# A minibinder against Plasmodium alpha-tubulin N-acetyltransferase

The starting design is a 78-residue minibinder that lays its N-terminus along a strand of the target, Plasmodium alpha-tubulin N-acetyltransferase, and rests its second helix beside it.

Target sequence: MKCVPSNKPPGEIKQLQIKKFTRDDLLFRRLENDVHKISHLSSKDQKLYGVLTSLVNIMDNDYKLYCLTHQNNLIGILKIGTKNLYLYDKKKLHYRSCTCVLDFYIMKDFQKRGLGIELFNCMLRDNTISPSNLCYDNPSYKMQNFLKKYFAPCNLIKQPNNFVTFDNYFV

Starting binder: GEISIETARELLRIVKRLEREADRQGDRDALRDLQNIAAPLKVYLKEEGGESPAEVEALADADDDDDADDARRRRRRR

Binder Gly1 and Ile3 form backbone hydrogen bonds with target Tyr95 and Leu93. Binder Ile3, Leu11, Ile37 and Pro40 gather around target Tyr86, while Val43, Tyr44 and Glu48 meet target Tyr88. Helix 2 also touches the target loop carrying Pro160 and Asn161.

None of these binders has been made or tested, and all structures and binding effects are predictions. Each round modifies the incumbent, the best design so far, and is compared with it.

## The face of helix 2

Round 1. What does V43K do in helix 2?

Result: Predicted affinity is lower. Binder Val43 sits against target Tyr88 and Pro160, and with lysine there the model finds no reliable binding arrangement. A long, charged side chain probably suits the space between those rings poorly. The incumbent stays.

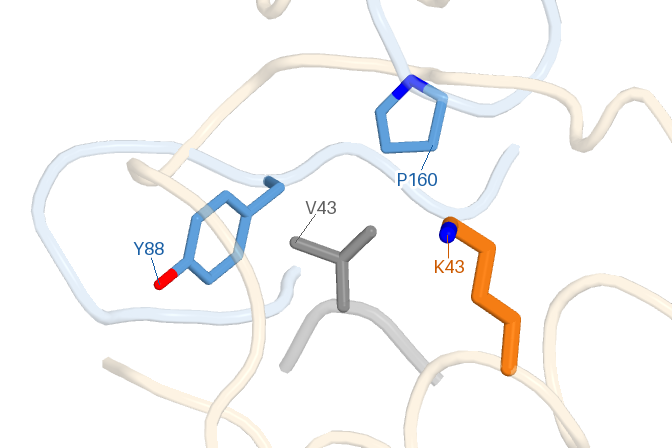
V43K laid onto the earlier pose near target Tyr88 and Pro160, with the old side chain gray, the new one orange and target residues blue. Here and below, any dashes link polar atoms that lie close in one sampled model; some don't hold up in repeat predictions, and the text doesn't count them.

Round 2. How does I37F+E48K, both in helix 2, compare?

Result: Predicted affinity is about the same, and neither substitution is kept. The binder docks differently, with Phe37 reaching beyond target Tyr86 to Leu93, Pro160 and Asn161. Lys48, however, loses the glutamate's hydrogen bond to target Tyr88 and its packing on Tyr88 and Lys91. A gain and a loss may be cancelling.

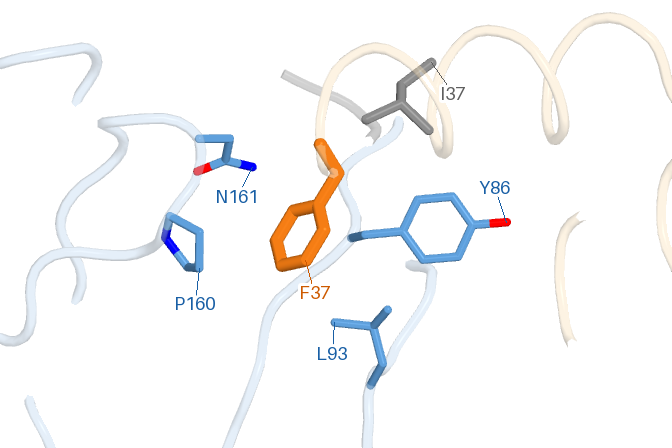
I37F with target Tyr86, Leu93, Pro160 and Asn161.

Round 3. What follows from L41K in the same helix?

Result: The calculation disfavors it. Binder Leu41 only grazes target Leu93, yet the lysine variant cannot be placed with confidence. So slight a contact hardly explains this; perhaps the leucine also supports the binder's own fold. Leu41 remains.

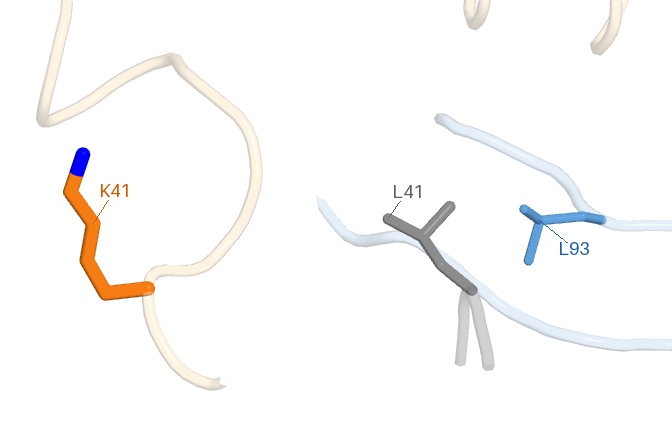
L41K laid onto the earlier pose near target Leu93.

## The helices and the chain ends

Round 4. What about L11E+R75K, in helix 1 and the C-terminal tail?

Result: The calculation shows no real preference, so the incumbent stands. Glu11 still packs against target Tyr86 and adds a hydrogen bond, while position 75 stays off the interface. The binder shifts: its Arg32 and Asp33 form salt bridges with target Asp137 and Lys83, and its Asn36 hydrogen-bonds to target Asn162. Meanwhile, binder Ala39 and Glu48 lose their packing on target Pro160 and Tyr88, respectively.

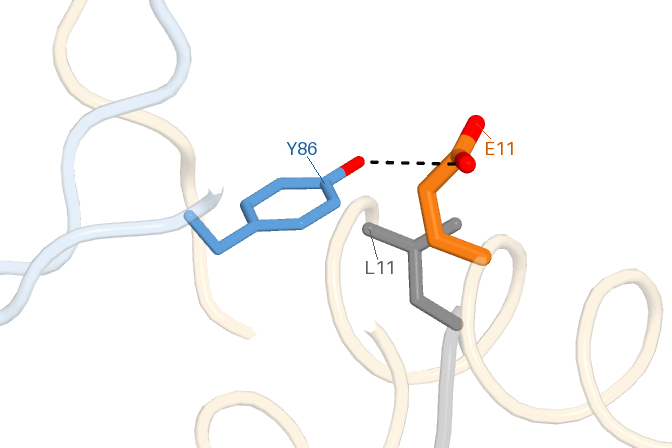
L11E beside target Tyr86.

Round 5. How does helix 2 respond to A39K+L41Q?

Result: Predicted affinity is lower, and the pair is dropped. Binder Ala39 had touched target Pro160, and Leu41 had brushed Leu93; the variant has no dependable pose. Either substitution could be responsible, though trouble with a polar residue at 41 would agree with round 3.

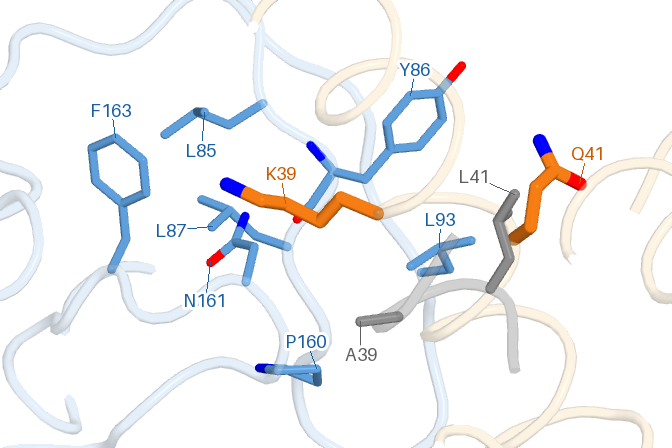
A39K+L41Q laid onto the earlier pose near target Tyr86, Leu93, Pro160 and Asn161.

Round 6. What happens with E48F+R78V, in helix 2 and at the C-terminus?

Result: This pair is disfavored by the calculation and set aside. Its placement is uncertain. Binder Arg78 had no lasting contact, so suspicion falls on position 48, where phenylalanine cannot reproduce the hydrogen bond to target Tyr88. Round 2 lost that bond without a net penalty, however, so its loss is at most a partial explanation.

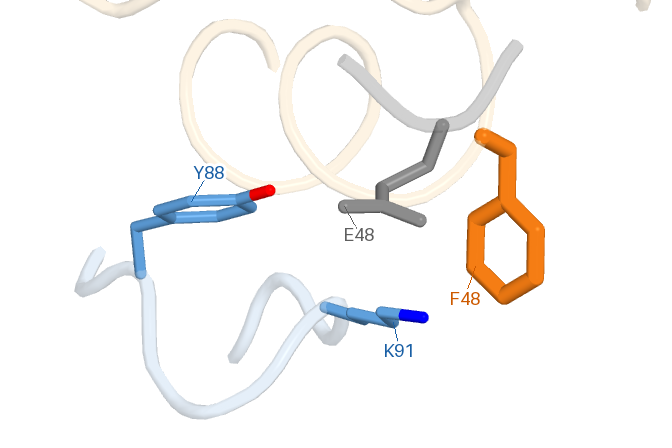
E48F laid onto the earlier pose near target Tyr88 and Lys91.

Round 7. What does E2D+R77E do at the two ends of the chain?

Result: Predicted affinity is essentially unchanged. Binder Glu2 had rested on target Lys92. The shorter Asp2 instead hydrogen-bonds to the backbone of target Leu93 and Tyr95, packs on His94 and forms a salt bridge with Arg96. Binder Ile3 loses target Tyr95, and position 77 remains uninvolved. Extra contacts need not add up to an advantage, and the incumbent stays.

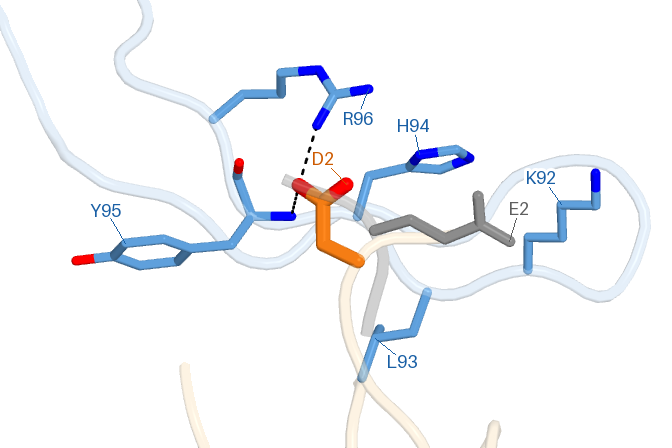
E2D with target Lys92, Leu93, His94, Tyr95 and Arg96.

## Around the target's tyrosines

Round 8. What is the effect of P40S, within helix 2?

Result: Predicted affinity is higher, and this becomes the incumbent. Proline packed on target Tyr86 and Pro160; serine keeps the Tyr86 contact and hydrogen-bonds to that residue's backbone. Binder Arg32 and Asp33 gain salt bridges to target Asp137 and Lys83, while Ala39 leaves target Pro160. Those bridges also appeared in round 4 without a net gain, so the likelier reasons are the new hydrogen bond and relief of the strain proline puts on a helix.

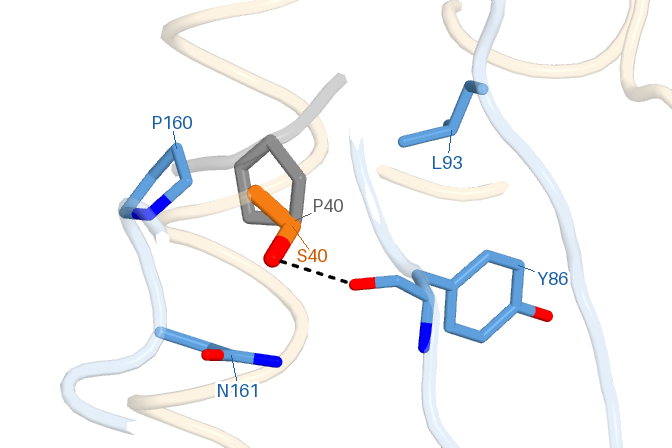
P40S with target Tyr86, Leu93, Pro160 and Asn161.

Round 9. How does I3V+Y44F fare, near the N-terminus and in helix 2?

Result: The calculation favors it, and both substitutions carry forward. Binder Val3 keeps the backbone bond to target Leu93 and the packing on Tyr86 and Leu93, though here it misses Tyr95. Phe44 meets target Tyr88, Lys92 and Leu93 just as tyrosine did, so the hydroxyl seems dispensable. The contacts reveal neither why the pair helps nor which member matters.

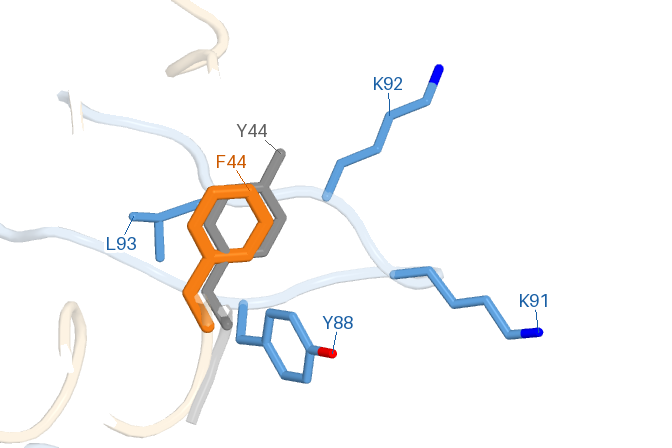
Y44F with target Tyr88, Lys91, Lys92 and Leu93.

Round 10. What comes of Q35R+E47R, both in helix 2?

Result: Predicted affinity is higher, making this the incumbent. Binder Glu47 scarcely reached target Tyr88, whereas Arg47 packs against it, as arginine's flat guanidinium group often does with aromatic rings. Position 35 has no persistent contact before or after. Binder Asn36 also gains hydrogen bonds to target Asn162 and the Asn161 backbone. The credit belongs to the pair.

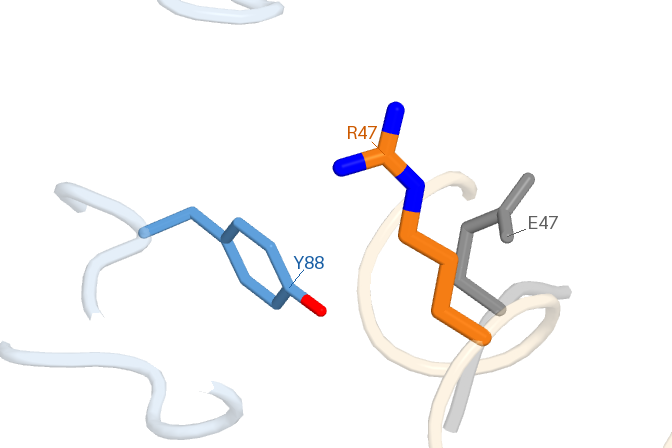
E47R beside target Tyr88.

Round 11. What about E2A+N36D, near the N-terminus and in helix 2?

Result: Predicted affinity is far lower, with no trustworthy pose, and the pair is discarded. Alanine removes most of the side chain that lay on target Lys92. Aspartate replaces the amide of binder Asn36, which bonded to target Asn161 and Asn162, with a charged group unable to donate a hydrogen bond. Either change could be costly.

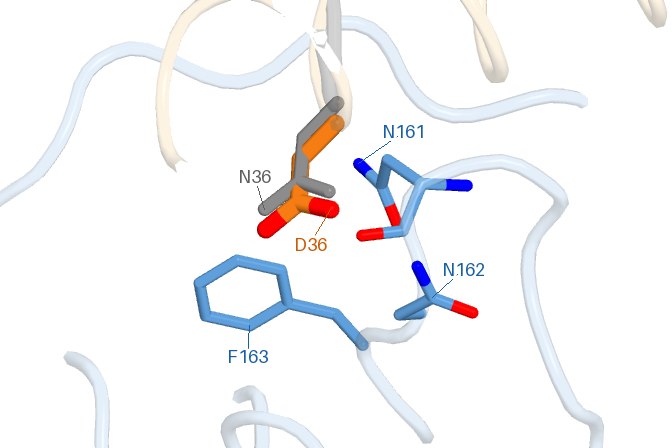
N36D laid onto the earlier pose near target Asn161, Asn162 and Phe163.

Round 12. How does D33E+F44L, both in helix 2, compare?

Result: The calculation strongly disfavors it, so the incumbent remains. No convincing complex emerges. Glutamate retains the charge with which binder Asp33 paired with target Lys83, but changes its reach. Leucine lacks the flat ring that Phe44 laid against target Tyr88, Lys92 and Leu93. Losing that ring is a plausible cause, although it is not tested alone.

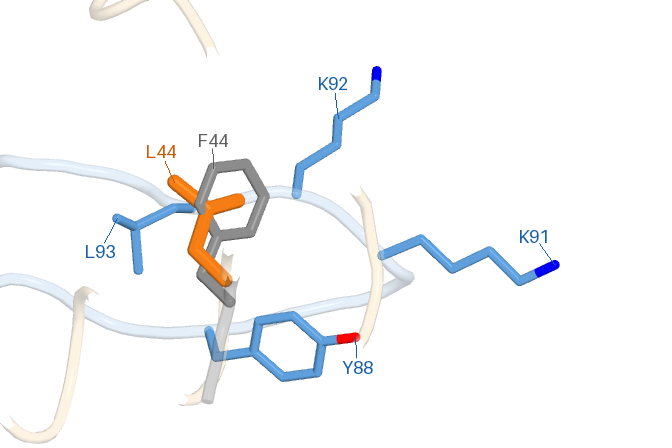
F44L laid onto the earlier pose near target Tyr88, Lys91, Lys92 and Leu93.

## Target Tyr86 and the edge of the site

Round 13. What does I37S do in helix 2?

Result: It is favored by the calculation and joins the incumbent. Serine touches target Tyr86 as isoleucine did, and binder Leu41 now packs there too. Binder Asp29 gains hydrogen bonds to target Asn57 and Asn61, while Asn36 loses its bonds to target Asn161 and Asn162. The smaller residue may let the helix settle differently, though round 2 suggests that bulk can be tolerated in another pose.

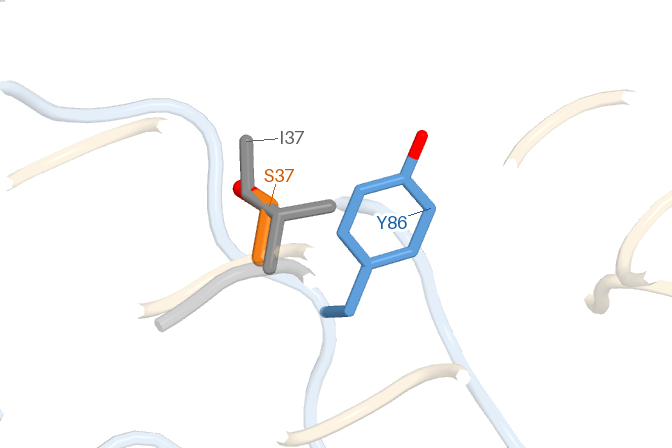
I37S beside target Tyr86.

Round 14. What follows from L11H+L31F, one in each helix?

Result: Predicted affinity is higher, and both are retained. His11 packs on target Tyr86 and adds a hydrogen bond that leucine could not make. Binder Ser40 gains a bond to the backbone of target Asn161, while position 31 stays clear of the target. Glu11 also bonded to Tyr86 in round 4 without a net gain, so the histidine ring, Phe31 or the changed surroundings may matter.

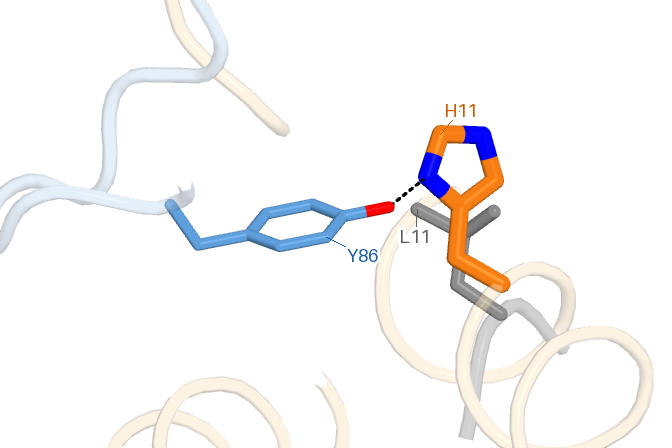
L11H beside target Tyr86.

Round 15. What happens with L41A in helix 2?

Result: Predicted affinity is much lower. Alanine loses the leucine's contact with target Tyr86, and binder Ser40 loses its bond to the Tyr86 backbone. A new contact between binder Val3 and target His94 does not compensate. Together with the lysine and glutamine variants, this suggests that position 41 needs hydrophobic bulk. Leu41 is kept.

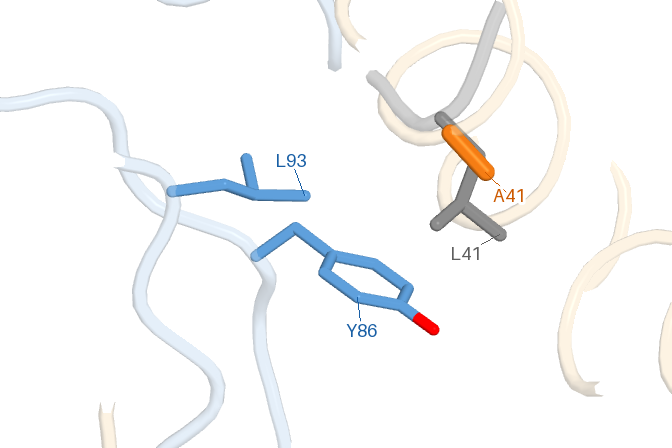
L41A with target Tyr86 and Leu93.

Round 16. How does D29E+A71V fare, in helix 2 and the tail?

Result: The calculation rates it about level with the incumbent, which stays. The longer Glu29 keeps the hydrogen bond to target Asn57 and gives up Asn61. It also packs against and hydrogen-bonds to target Tyr63, and forms a salt bridge with Lys83. Binder Asp33 adds packing on target Lys83, and position 71 remains away from the interface.

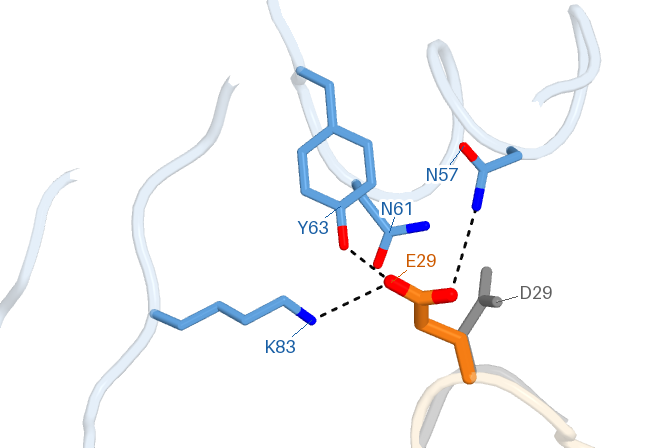
D29E with target Asn57, Asn61, Tyr63 and Lys83.

Round 17. And what does D29E do alone?

Result: Predicted affinity hardly moves. Binder Glu29 again trades target Asn61 for Tyr63 and Lys83 while holding Asn57. This polar patch seems to accept either acid, and A71V evidently concealed no benefit. Asp29 stays.

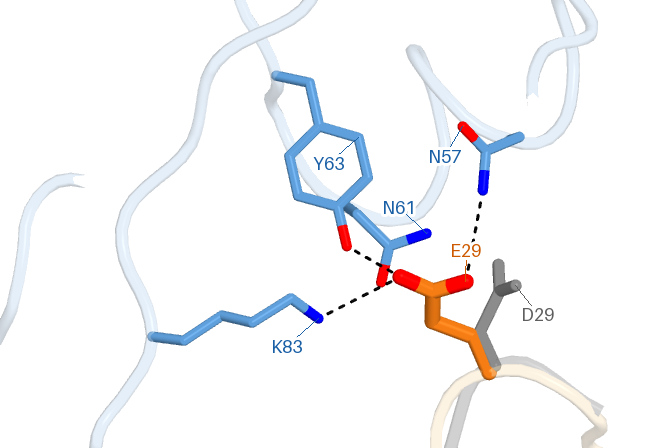
D29E with target Asn57, Asn61, Tyr63 and Lys83.

## What the target wants

The best design comes from round 14. It carries I3V+L11H+L31F+Q35R+I37S+P40S+Y44F+E47R, has a confidently modelled interface, and is predicted to bind far better than the start.

Final binder: GEVSIETAREHLRIVKRLEREADRQGDRDAFRDLRNSAASLKVFLKREGGESPAEVEALADADDDDDADDARRRRRRR

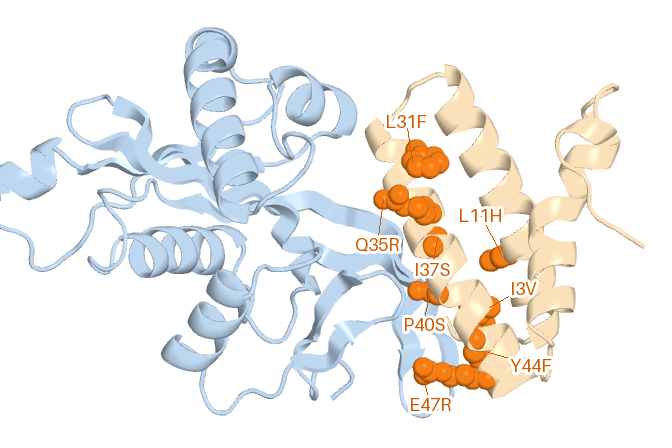
The whole final complex, with the target pale blue, the binder pale orange and side chains that differ from the start as orange spheres.

The predictions favor an N-terminus whose backbone pairs with target Leu93 and Tyr95, and a mixed cluster around target Tyr86. That cluster uses hydrophobic Val3 and Leu41, a small Ser37, and Ser40 to hydrogen-bond to the target's backbone. Binder His11, introduced as part of a pair, both packs and hydrogen-bonds there.

Around target Tyr88, Leu93 and Pro160, the favored design offers nonpolar Val43, aromatic Phe44, and Arg47 and Glu48 against the tyrosine. At the polar edge, it places an acid at 29 near target Asn57, Asp33 opposite target Lys83, and Asn36 beside target Asn161. Apart from positions 29 and 43, these choices rest on contacts and paired substitutions, so they are less certain.

The calculation argues against proline at 40, lysine at 43, and shrinking or charging Leu41. It also disfavors A39K+L41Q and E48F+R78V and, most strongly among the pairs, E2A+N36D and D33E+F44L. Rounds that alter the tail show no predicted gain, and an added contact is worth keeping only when the modelled complex improves as a whole.